# Mutating a minibinder against a Schistosoma Tex-like domain

The surface covered by this binder was a mostly helical patch of phenylalanines, leucines and an isoleucine, bordered by lysines and serines. It belongs to a Tex-like protein N-terminal domain-containing protein from Schistosoma, and the sequence used may be just one domain. All structures and binding effects here were computed, and none was measured.

Target: MVNPIRMEIDLTTQVAEAANIDRNLVSRVIPMFENGYTVPFIARYRKEITGGAEPTVLHRLKEKMNDCKMLVDKIEKSLQFFDKSGLLTNELSQQLMKCKTTEDIKLLGSL

Starting binder, 88 residues: MSEEERRARLRRRLGRAFLAVLLAMIDQPGMSAEERREIVRRDPRFNREARALLRESGVSEEEVFDIVASARDPEEMLERLIDLLASA

Co-folded model of the target and the binder:
Amino acid sequence: MVNPIRMEIDLTTQVAEAANIDRNLVSRVIPMFENGYTVPFIARYRKEITGGAEPTVLHRLKEKMNDCKMLVDKIEKSLQFFDKSGLLTNELSQQLMKCKTTEDIKLLGSL
Amino acid sequence: MSEEERRARLRRRLGRAFLAVLLAMIDQPGMSAEERREIVRRDPRFNREARALLRESGVSEEEVFDIVASARDPEEMLERLIDLLASA
């Protein structure tokens, strides 16, 4: 059985940069979203963890977390297709892993 | 050169020539056939490499674009393009 190719990312750092939110806040909140907690719940019942972050900040964080996860999924699917097809070079792999947006993937294809 | 080797070389050339649309199909699986055609038309890599492939094989652009438009996924697209060009 061939193990699926995985992209290693620092989700906390990428979300913090994309959302312009303090990295420590992001690192504390991401696990709560991954465990299914909602913005209203976190805003109301986890103020000590968030330092009282406003619901708008928490929504932006969740949005960017989902965007980053979606991007990683697309990059992994691309890596897996080209690997399975025998077309994955080290150069293509490095170029895909450097993409920060879906537009970067699109631009890579246009080179 | 064996048929197997010939198809492998063709696969690599097609992967390069159609890189943009193969990536786009993975990124946007709901993309329309016309959007796929447009990605291929705009790709300088297709224009340079595909013209060479078409000259070598005698295959028309119409046949290539029919496959681009009708393939269900990028693996099918690649295999049908290989079959088309290998049979010429």

The binder's first helix lay across the target's Phe81, Phe82 and Ile105, with further contacts from helices 3 and 5. Each round was built on, and compared with, the best design so far, called the template. Mutations are always in the binder, and the residues they contact belong to the target.

## Round 1: A52R

Ala52, in helix 3, had no lasting contact with the target. Arginine there was predicted to be neutral and was not kept. It found no partner either, although the binder's Arg45 gained a hydrogen bond to the target's Leu108 backbone and the binder's Leu78 reached Phe81.

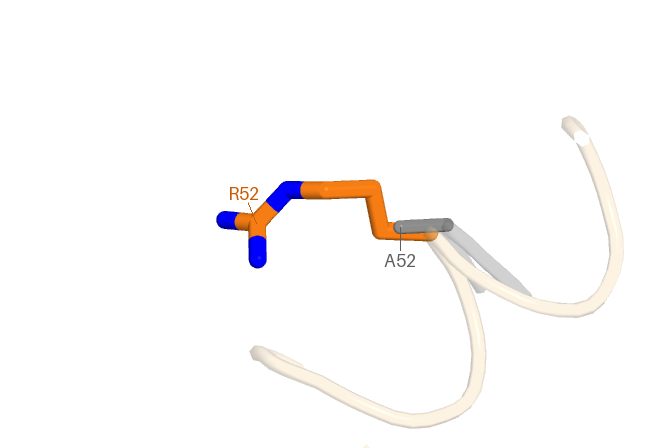
A52R, with no target residue near enough to draw; close-ups show the old side chain in gray, the new in orange and target residues in blue. Only one of the repeated predictions is pictured each time, with dashes for its possible hydrogen bonds; some don't hold up in repeat predictions, and the text doesn't count them.

## Round 2: L19T

Leu19, in helix 1, rested against Phe82 and Leu92. Threonine made a poorer predicted binder. It kept Phe82 but lost Leu92, and the binder's Arg45 lost its hydrogen bond to the Leu111 backbone. A short, partly polar side chain probably covered this greasy spot less well.

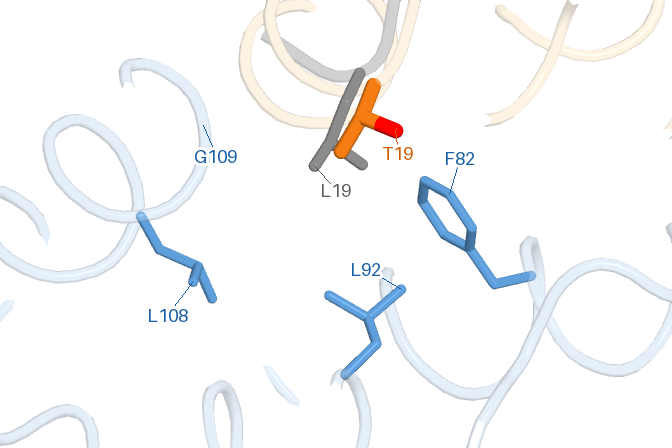
L19T with the target's Phe82, Leu92, Leu108 and Gly109.

## Round 3: L22F, D27V and S57T

In helix 1, Leu22 touched Phe81 and Phe82, while Asp27 formed a salt bridge with Lys74. Ser57, in helix 3, made no contact. The triple mutant was superior by the score and became the template.

Phe22 lay against Phe81, Val27 met Ile105 and Lys106, and Thr57 stayed out of the interface. The binder's Ile26 gained a backbone hydrogen bond to Lys74, and its Glu75 reached Phe81. Nonpolar contact at position 27 may have outweighed the salt bridge, but no mutation was tested alone.

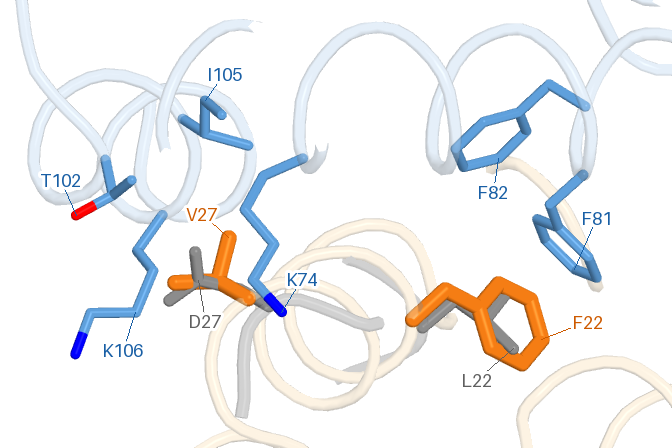
D27V and L22F with the target's Lys74, Phe81, Phe82, Ile105 and Lys106.

## Round 4: P44I

Pro44, in helix 3, had no steady partner on the target. Isoleucine was predicted to be harmless, and the template stayed as it was. The new side chain made no contact either, which probably explains the indifference.

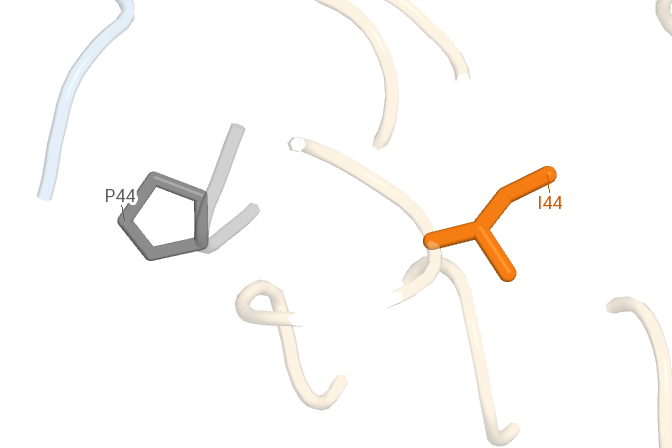
P44I, with the old binder laid onto the new pose and no target residue near enough to draw.

## Round 5: E75I

Glu75, in helix 5, leaned on Phe81. The isoleucine variant was neither superior nor inferior by the score and was dropped. Ile75 touched both Phe81 and Lys84, suggesting that this position did not strictly need a charge.

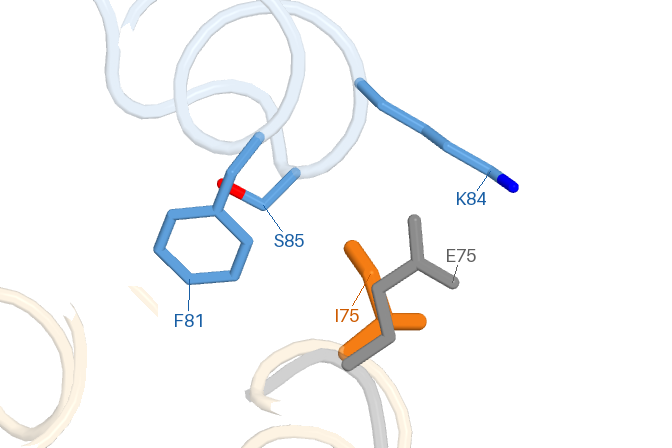
E75I with the target's Phe81, Lys84 and Ser85.

## Round 6: P74Q

The binder's Pro74, also in helix 5, sat against Phe81. Glutamine was expected neither to help nor to hurt, so proline stayed. Gln74 kept the contact, which apparently did not depend on the proline ring.

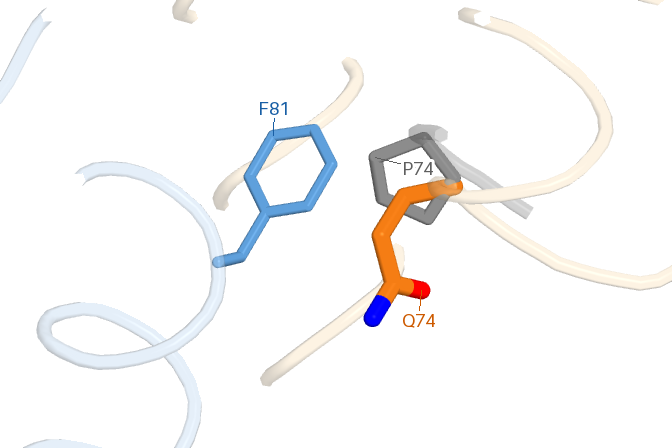
P74Q with the target's Phe81.

## Round 7: F22L, V27D and R45G

Phe22 touched Phe81, Val27 touched Ile105 and Lys106, and Arg45, in helix 3, hydrogen-bonded to the Gly109 backbone. Restoring the original residues at 22 and 27 while removing that arginine was predicted to be deleterious.

Leu22 contacted both phenylalanines, Asp27 traded valine's partners for the Lys74 salt bridge and a backbone hydrogen bond, and Gly45 touched nothing. Lost nonpolar contact may have mattered, as may glycine's tendency to loosen a helix.

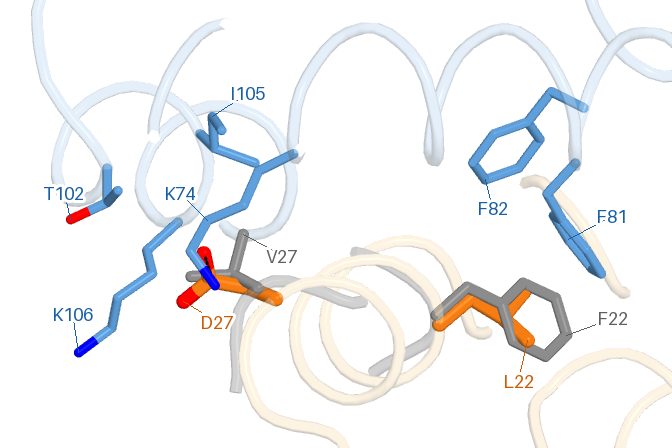
V27D and F22L with the target's Lys74, Phe81, Phe82, Ile105 and Lys106.

## Round 8: F22L, A24V and I26W

Phe22 lay on Phe81, and Ala24 grazed Lys106. Ile26 fitted against Lys77, Ser78 and Phe81, with a backbone hydrogen bond to Lys74. Together, the mutations gave a far poorer predicted binder.

Leu22 kept Phe81, Val24 touched nothing, and Trp26 kept the side-chain contacts without the hydrogen bond. The binder's Leu23 lost Ile105 and its Val27 lost Lys106. Tryptophan's bulk may have pried the helix away, though it was not tested alone.

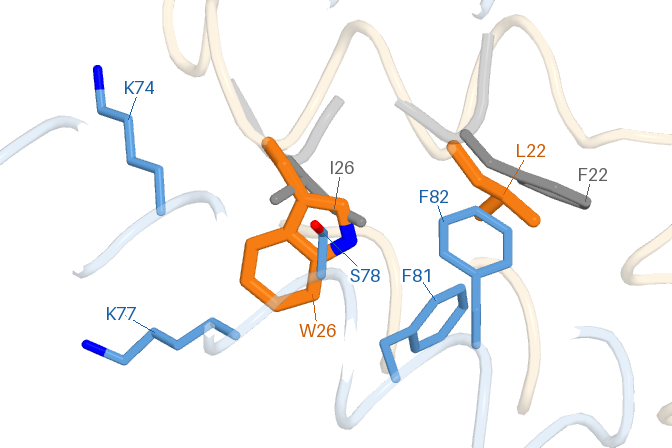
I26W and F22L with the target's Lys74, Lys77, Ser78, Phe81 and Phe82.

## Round 9: V27I

Val27 sat against Ile105 and Lys106. Adding one carbon was predicted to be neutral, and valine was retained. Ile27 kept both partners and reached Lys74, while the binder's Ile26 lost its hydrogen bond to that lysine. Either branched, nonpolar residue seemed to suit the site.

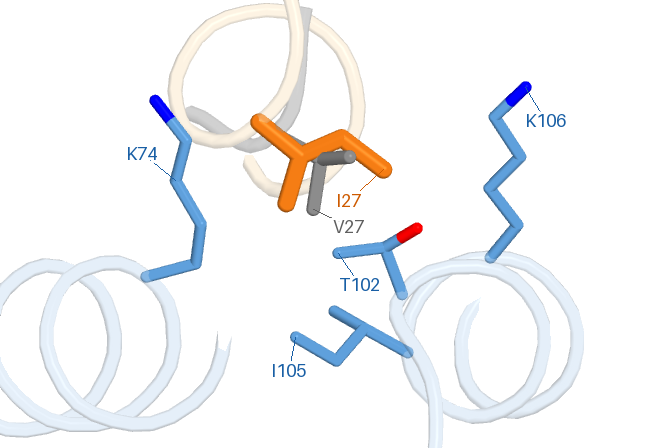
V27I with the target's Lys74, Thr102, Ile105 and Lys106.

## Round 10: F22L, A52E and I82V

Phe22 touched Phe81, whereas the binder's Ala52 and Ile82 (helix 5) were off the interface. This set was predicted to be harmless but was not adopted. Leu22 held on to Phe81, the other two remained without contacts, and the binder's Arg12 reached Leu87. An aromatic ring at 22 therefore looked dispensable.

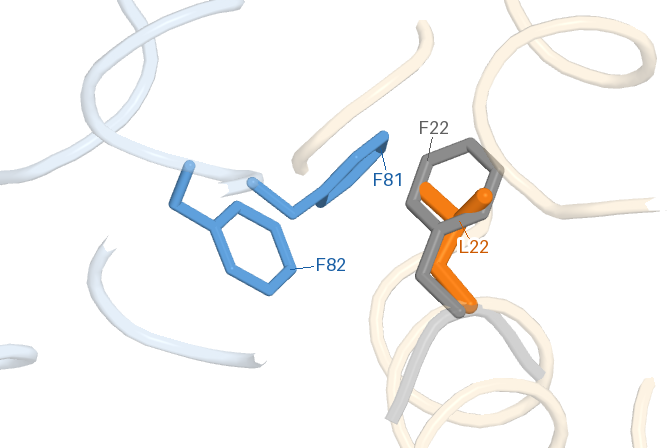
F22L with the target's Phe81 and Phe82.

## Round 11: F22L, L23I and I26L

Phe22 met Phe81, Leu23 met Phe82, Ile105 and Leu108, and Ile26 had its contacts with Lys74, Lys77, Ser78 and Phe81. Conservative as they looked, the swaps were together expected to hurt.

Leu22 only brushed the phenylalanines, while Ile23 kept leucine's partners. Leu26 lost both lysines and lay against Ser78, Phe81 and Phe82. Since leucine and isoleucine differ only in branching, side-chain shape probably mattered along this face.

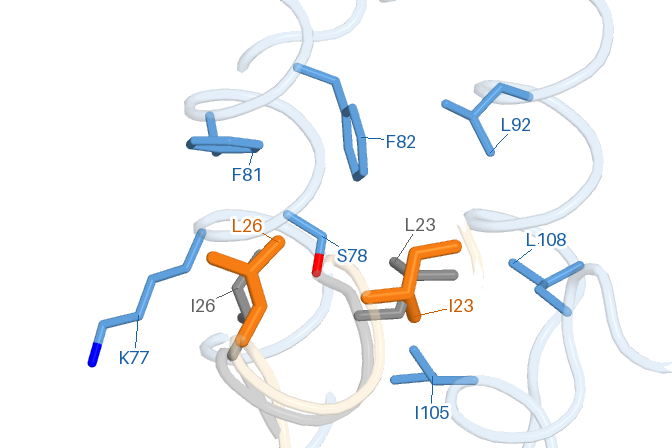
L23I and I26L with the target's Lys77, Ser78, Phe81, Phe82, Ile105 and Leu108.

## Round 12: R11Q, R45V and L78V

Arg11, in helix 1, touched Leu87 and hydrogen-bonded to the Ser85 backbone. Arg45 bonded to the Gly109 backbone, and the binder's Leu78, in helix 5, skimmed Phe81, Ser85 and Leu87. The combination came out level by the score, leaving the template unchanged.

Gln11 kept the hydrogen bond but not Leu87, Val45 made no contact, and Val78 settled against Phe81. Neither arginine seemed essential, unless Val78 compensated for their loss.

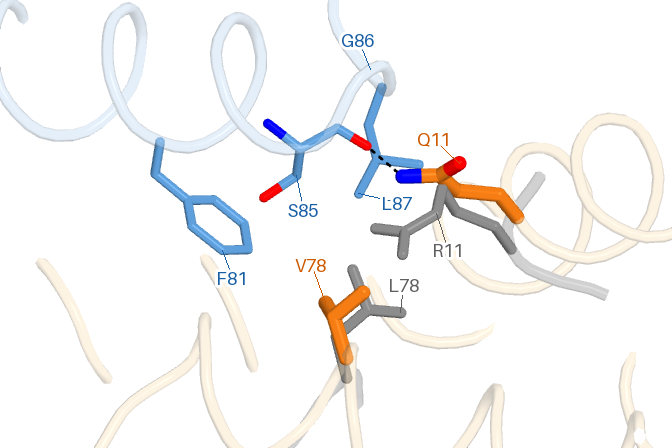
R11Q and L78V with the target's Phe81, Ser85, Gly86 and Leu87.

## Round 13: D43A

Asp43, in the loop before helix 3, made glancing contact with Gly109. Alanine was predicted to be harmful. It touched nothing, and helix 1 rearranged its contacts: Leu19 and Leu23 lost Phe82, Phe22 lost Phe81, and Ile26 and Val27 reached the target's Ile75. Aspartate often caps the start of a helix, so losing a cap may have disturbed the binder's shape.

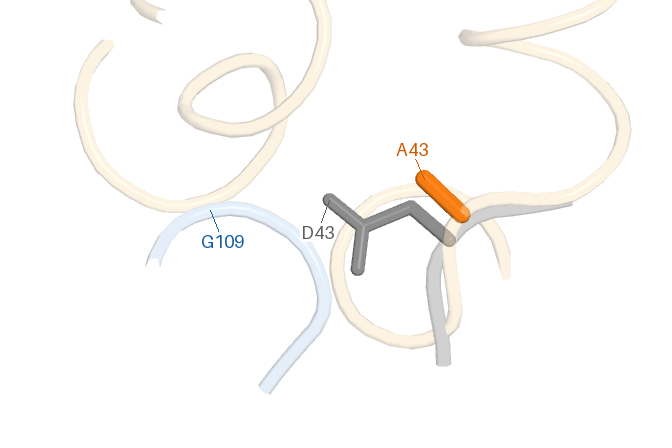
D43A with the target's Gly109.

## Round 14: D43S

The same Asp43, at the edge of Gly109, was next changed to serine. This was predicted to be beneficial, and it became the new template. Ser43 still only grazed Gly109, while the binder's Glu75 gained contact with Lys84. The local contacts hardly explain the gain. One possibility is that serine, unlike alanine, could still cap the helix while shedding the charge.

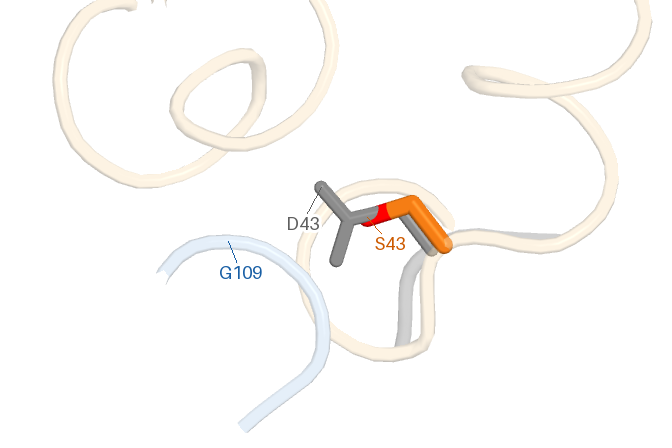
D43S with the target's Gly109.

## Round 15: I26H

Ile26 lay against Lys77, Ser78 and Phe81, its backbone bonded to Lys74. Histidine was far inferior by the score. His26 made a hydrogen bond to Lys74 but lost the other contacts, and the binder shifted on the target, with Arg11 leaving Leu87 and Phe22 leaving Phe81. A flat, polar ring probably could not replace isoleucine's nonpolar fit.

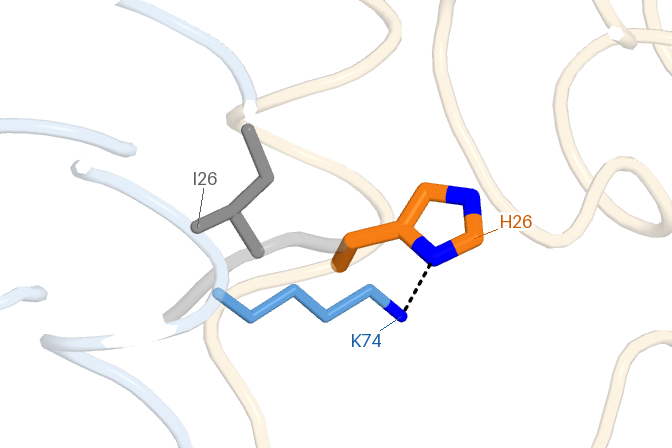
I26H with the target's Lys74, the old binder laid onto the new pose.

## Round 16: R11G

Arg11 rested on Leu87. Glycine in its place was expected to hurt badly. Gly11 scarcely reached Leu87, and farther along the helix Leu19 lost Phe82, Ala20 lost Gly109 and Phe22 lost Phe81. Because glutamine had been tolerated in round 12, the likely cause was a missing side chain or a floppier helix, more than the lost charge.

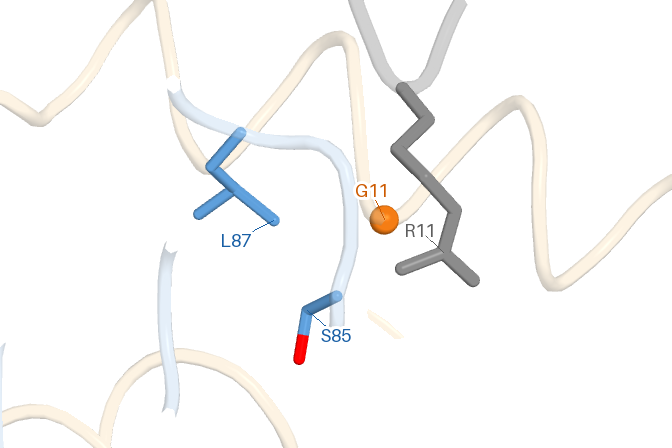
R11G with the target's Ser85 and Leu87.

## Round 17: P44V

In this template, Pro44 lightly touched Ser110. Valine yielded a poorer predicted binder. Val44 made no contact, the binder's Ile26 lost its hydrogen bond to Lys74, and its Glu75 lost a salt bridge with Lys84. The contacts do not explain why valine differed from isoleucine in round 4, although the neighboring residue 43 had since changed.

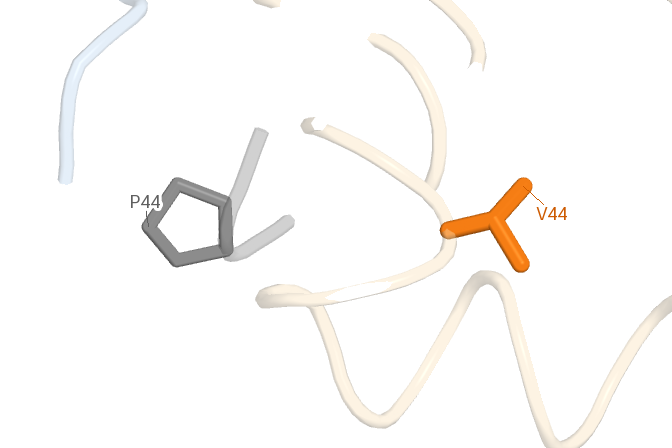
P44V, with the old binder laid onto the new pose and no target residue near enough to draw.

## Round 18: L19Y, P29W and E75D

Leu19 touched Phe82 and Gly109, and Pro29, in a loop, brushed Lys74. Glu75 lay against Phe81 and Lys84, forming a salt bridge with the lysine. The trio was predicted to be strongly deleterious.

Tyr19 added Leu92 to its partners, Trp29 touched nothing, and Asp75 kept Phe81 and the salt bridge but no longer nestled against Lys84. The binder's Arg11 lost Leu87. Crowding by tyrosine or an altered loop could have been responsible, but the contacts single out neither.

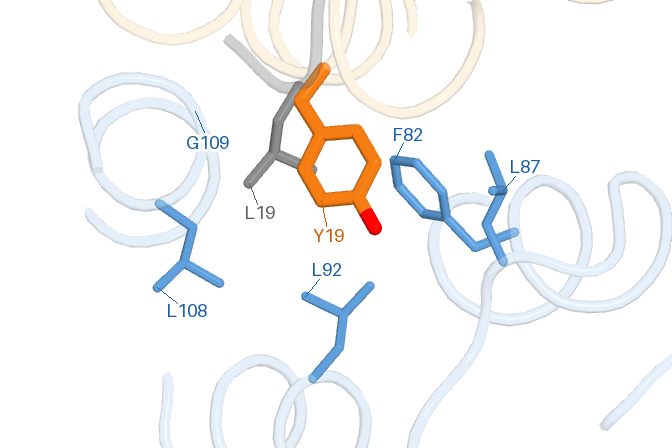
L19Y with the target's Phe82, Leu87, Leu92, Leu108 and Gly109.

## Round 19: F22L, I26T and L78G

Phe22 touched Phe81 and Phe82, Ile26 contacted Lys74, Lys77, Ser78 and Phe81, and the binder's Leu78 skimmed Phe81, Ser85 and Leu87. The resulting design was much inferior by the score.

Leu22 kept both partners. Thr26 hydrogen-bonded to Ser78 and kept Phe81 but lost the lysines, Gly78 touched nothing, and the binder's Leu23 lost Ile105. A more polar residue at 26 and a glycine within helix 5 were both plausible causes.

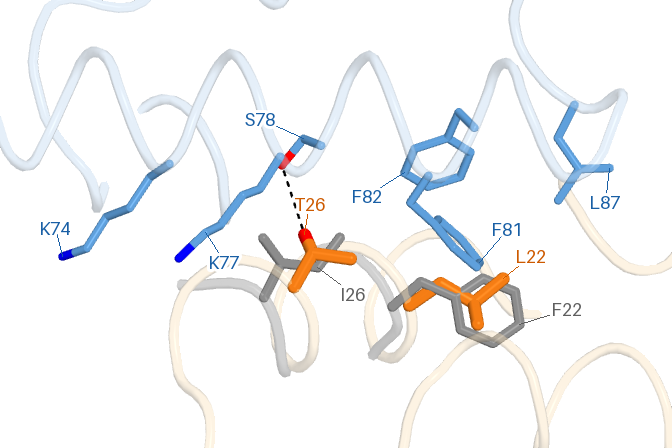
I26T and F22L with the target's Lys74, Lys77, Ser78, Phe81 and Phe82.

## The final design

The best design came from round 14 and carried L22F, D27V, D43S and S57T. It was a far better predicted binder than the start, with a confidently modelled interface.

Final binder: MSEEERRARLRRRLGRAFLAVFLAMIVQPGMSAEERREIVRRSPRFNREARALLRETGVSEEEVFDIVASARDPEEMLERLIDLLASA

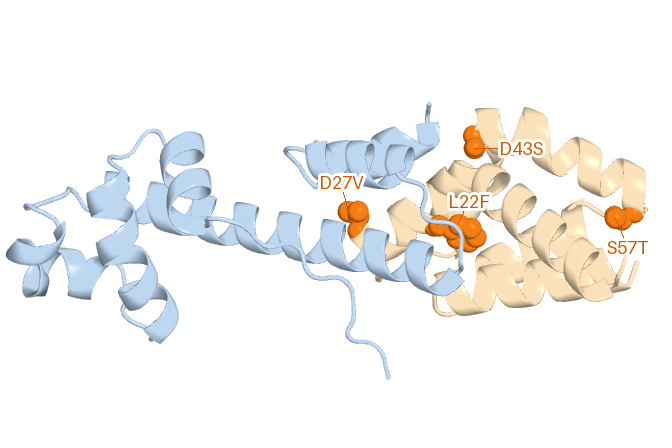
The final complex, with the target in pale blue, the binder in pale orange and side chains that differ from the start as orange spheres.

## What this target wants from a binder

The predictions favor a nonpolar helix face, formed by binder positions 19, 22, 23, 26 and 27, laid across the target's Phe81, Phe82, Ile105 and Leu108. They favor leucine at 19 and 23, phenylalanine or leucine at 22, and valine or isoleucine at 27. Isoleucine looks especially important at 26: every design that replaced it was a poorer predicted binder, although only histidine was tested alone.

Around that core, the predictions favor a substantial side chain at 11, such as arginine or glutamine, near the target's Ser85 and Leu87. Binder positions 74 and 75, beside Phe81, appear more tolerant. Serine is preferred at 43 and proline is the safest choice at 44, although neither makes much contact.

The predicted liabilities are glycine within the helices, alanine at 43, and polar or oversized residues at 19 and 26, with some of that evidence coming from combined mutations. In these models, a new hydrogen bond or salt bridge did not rescue designs that gave up nonpolar contact in the core.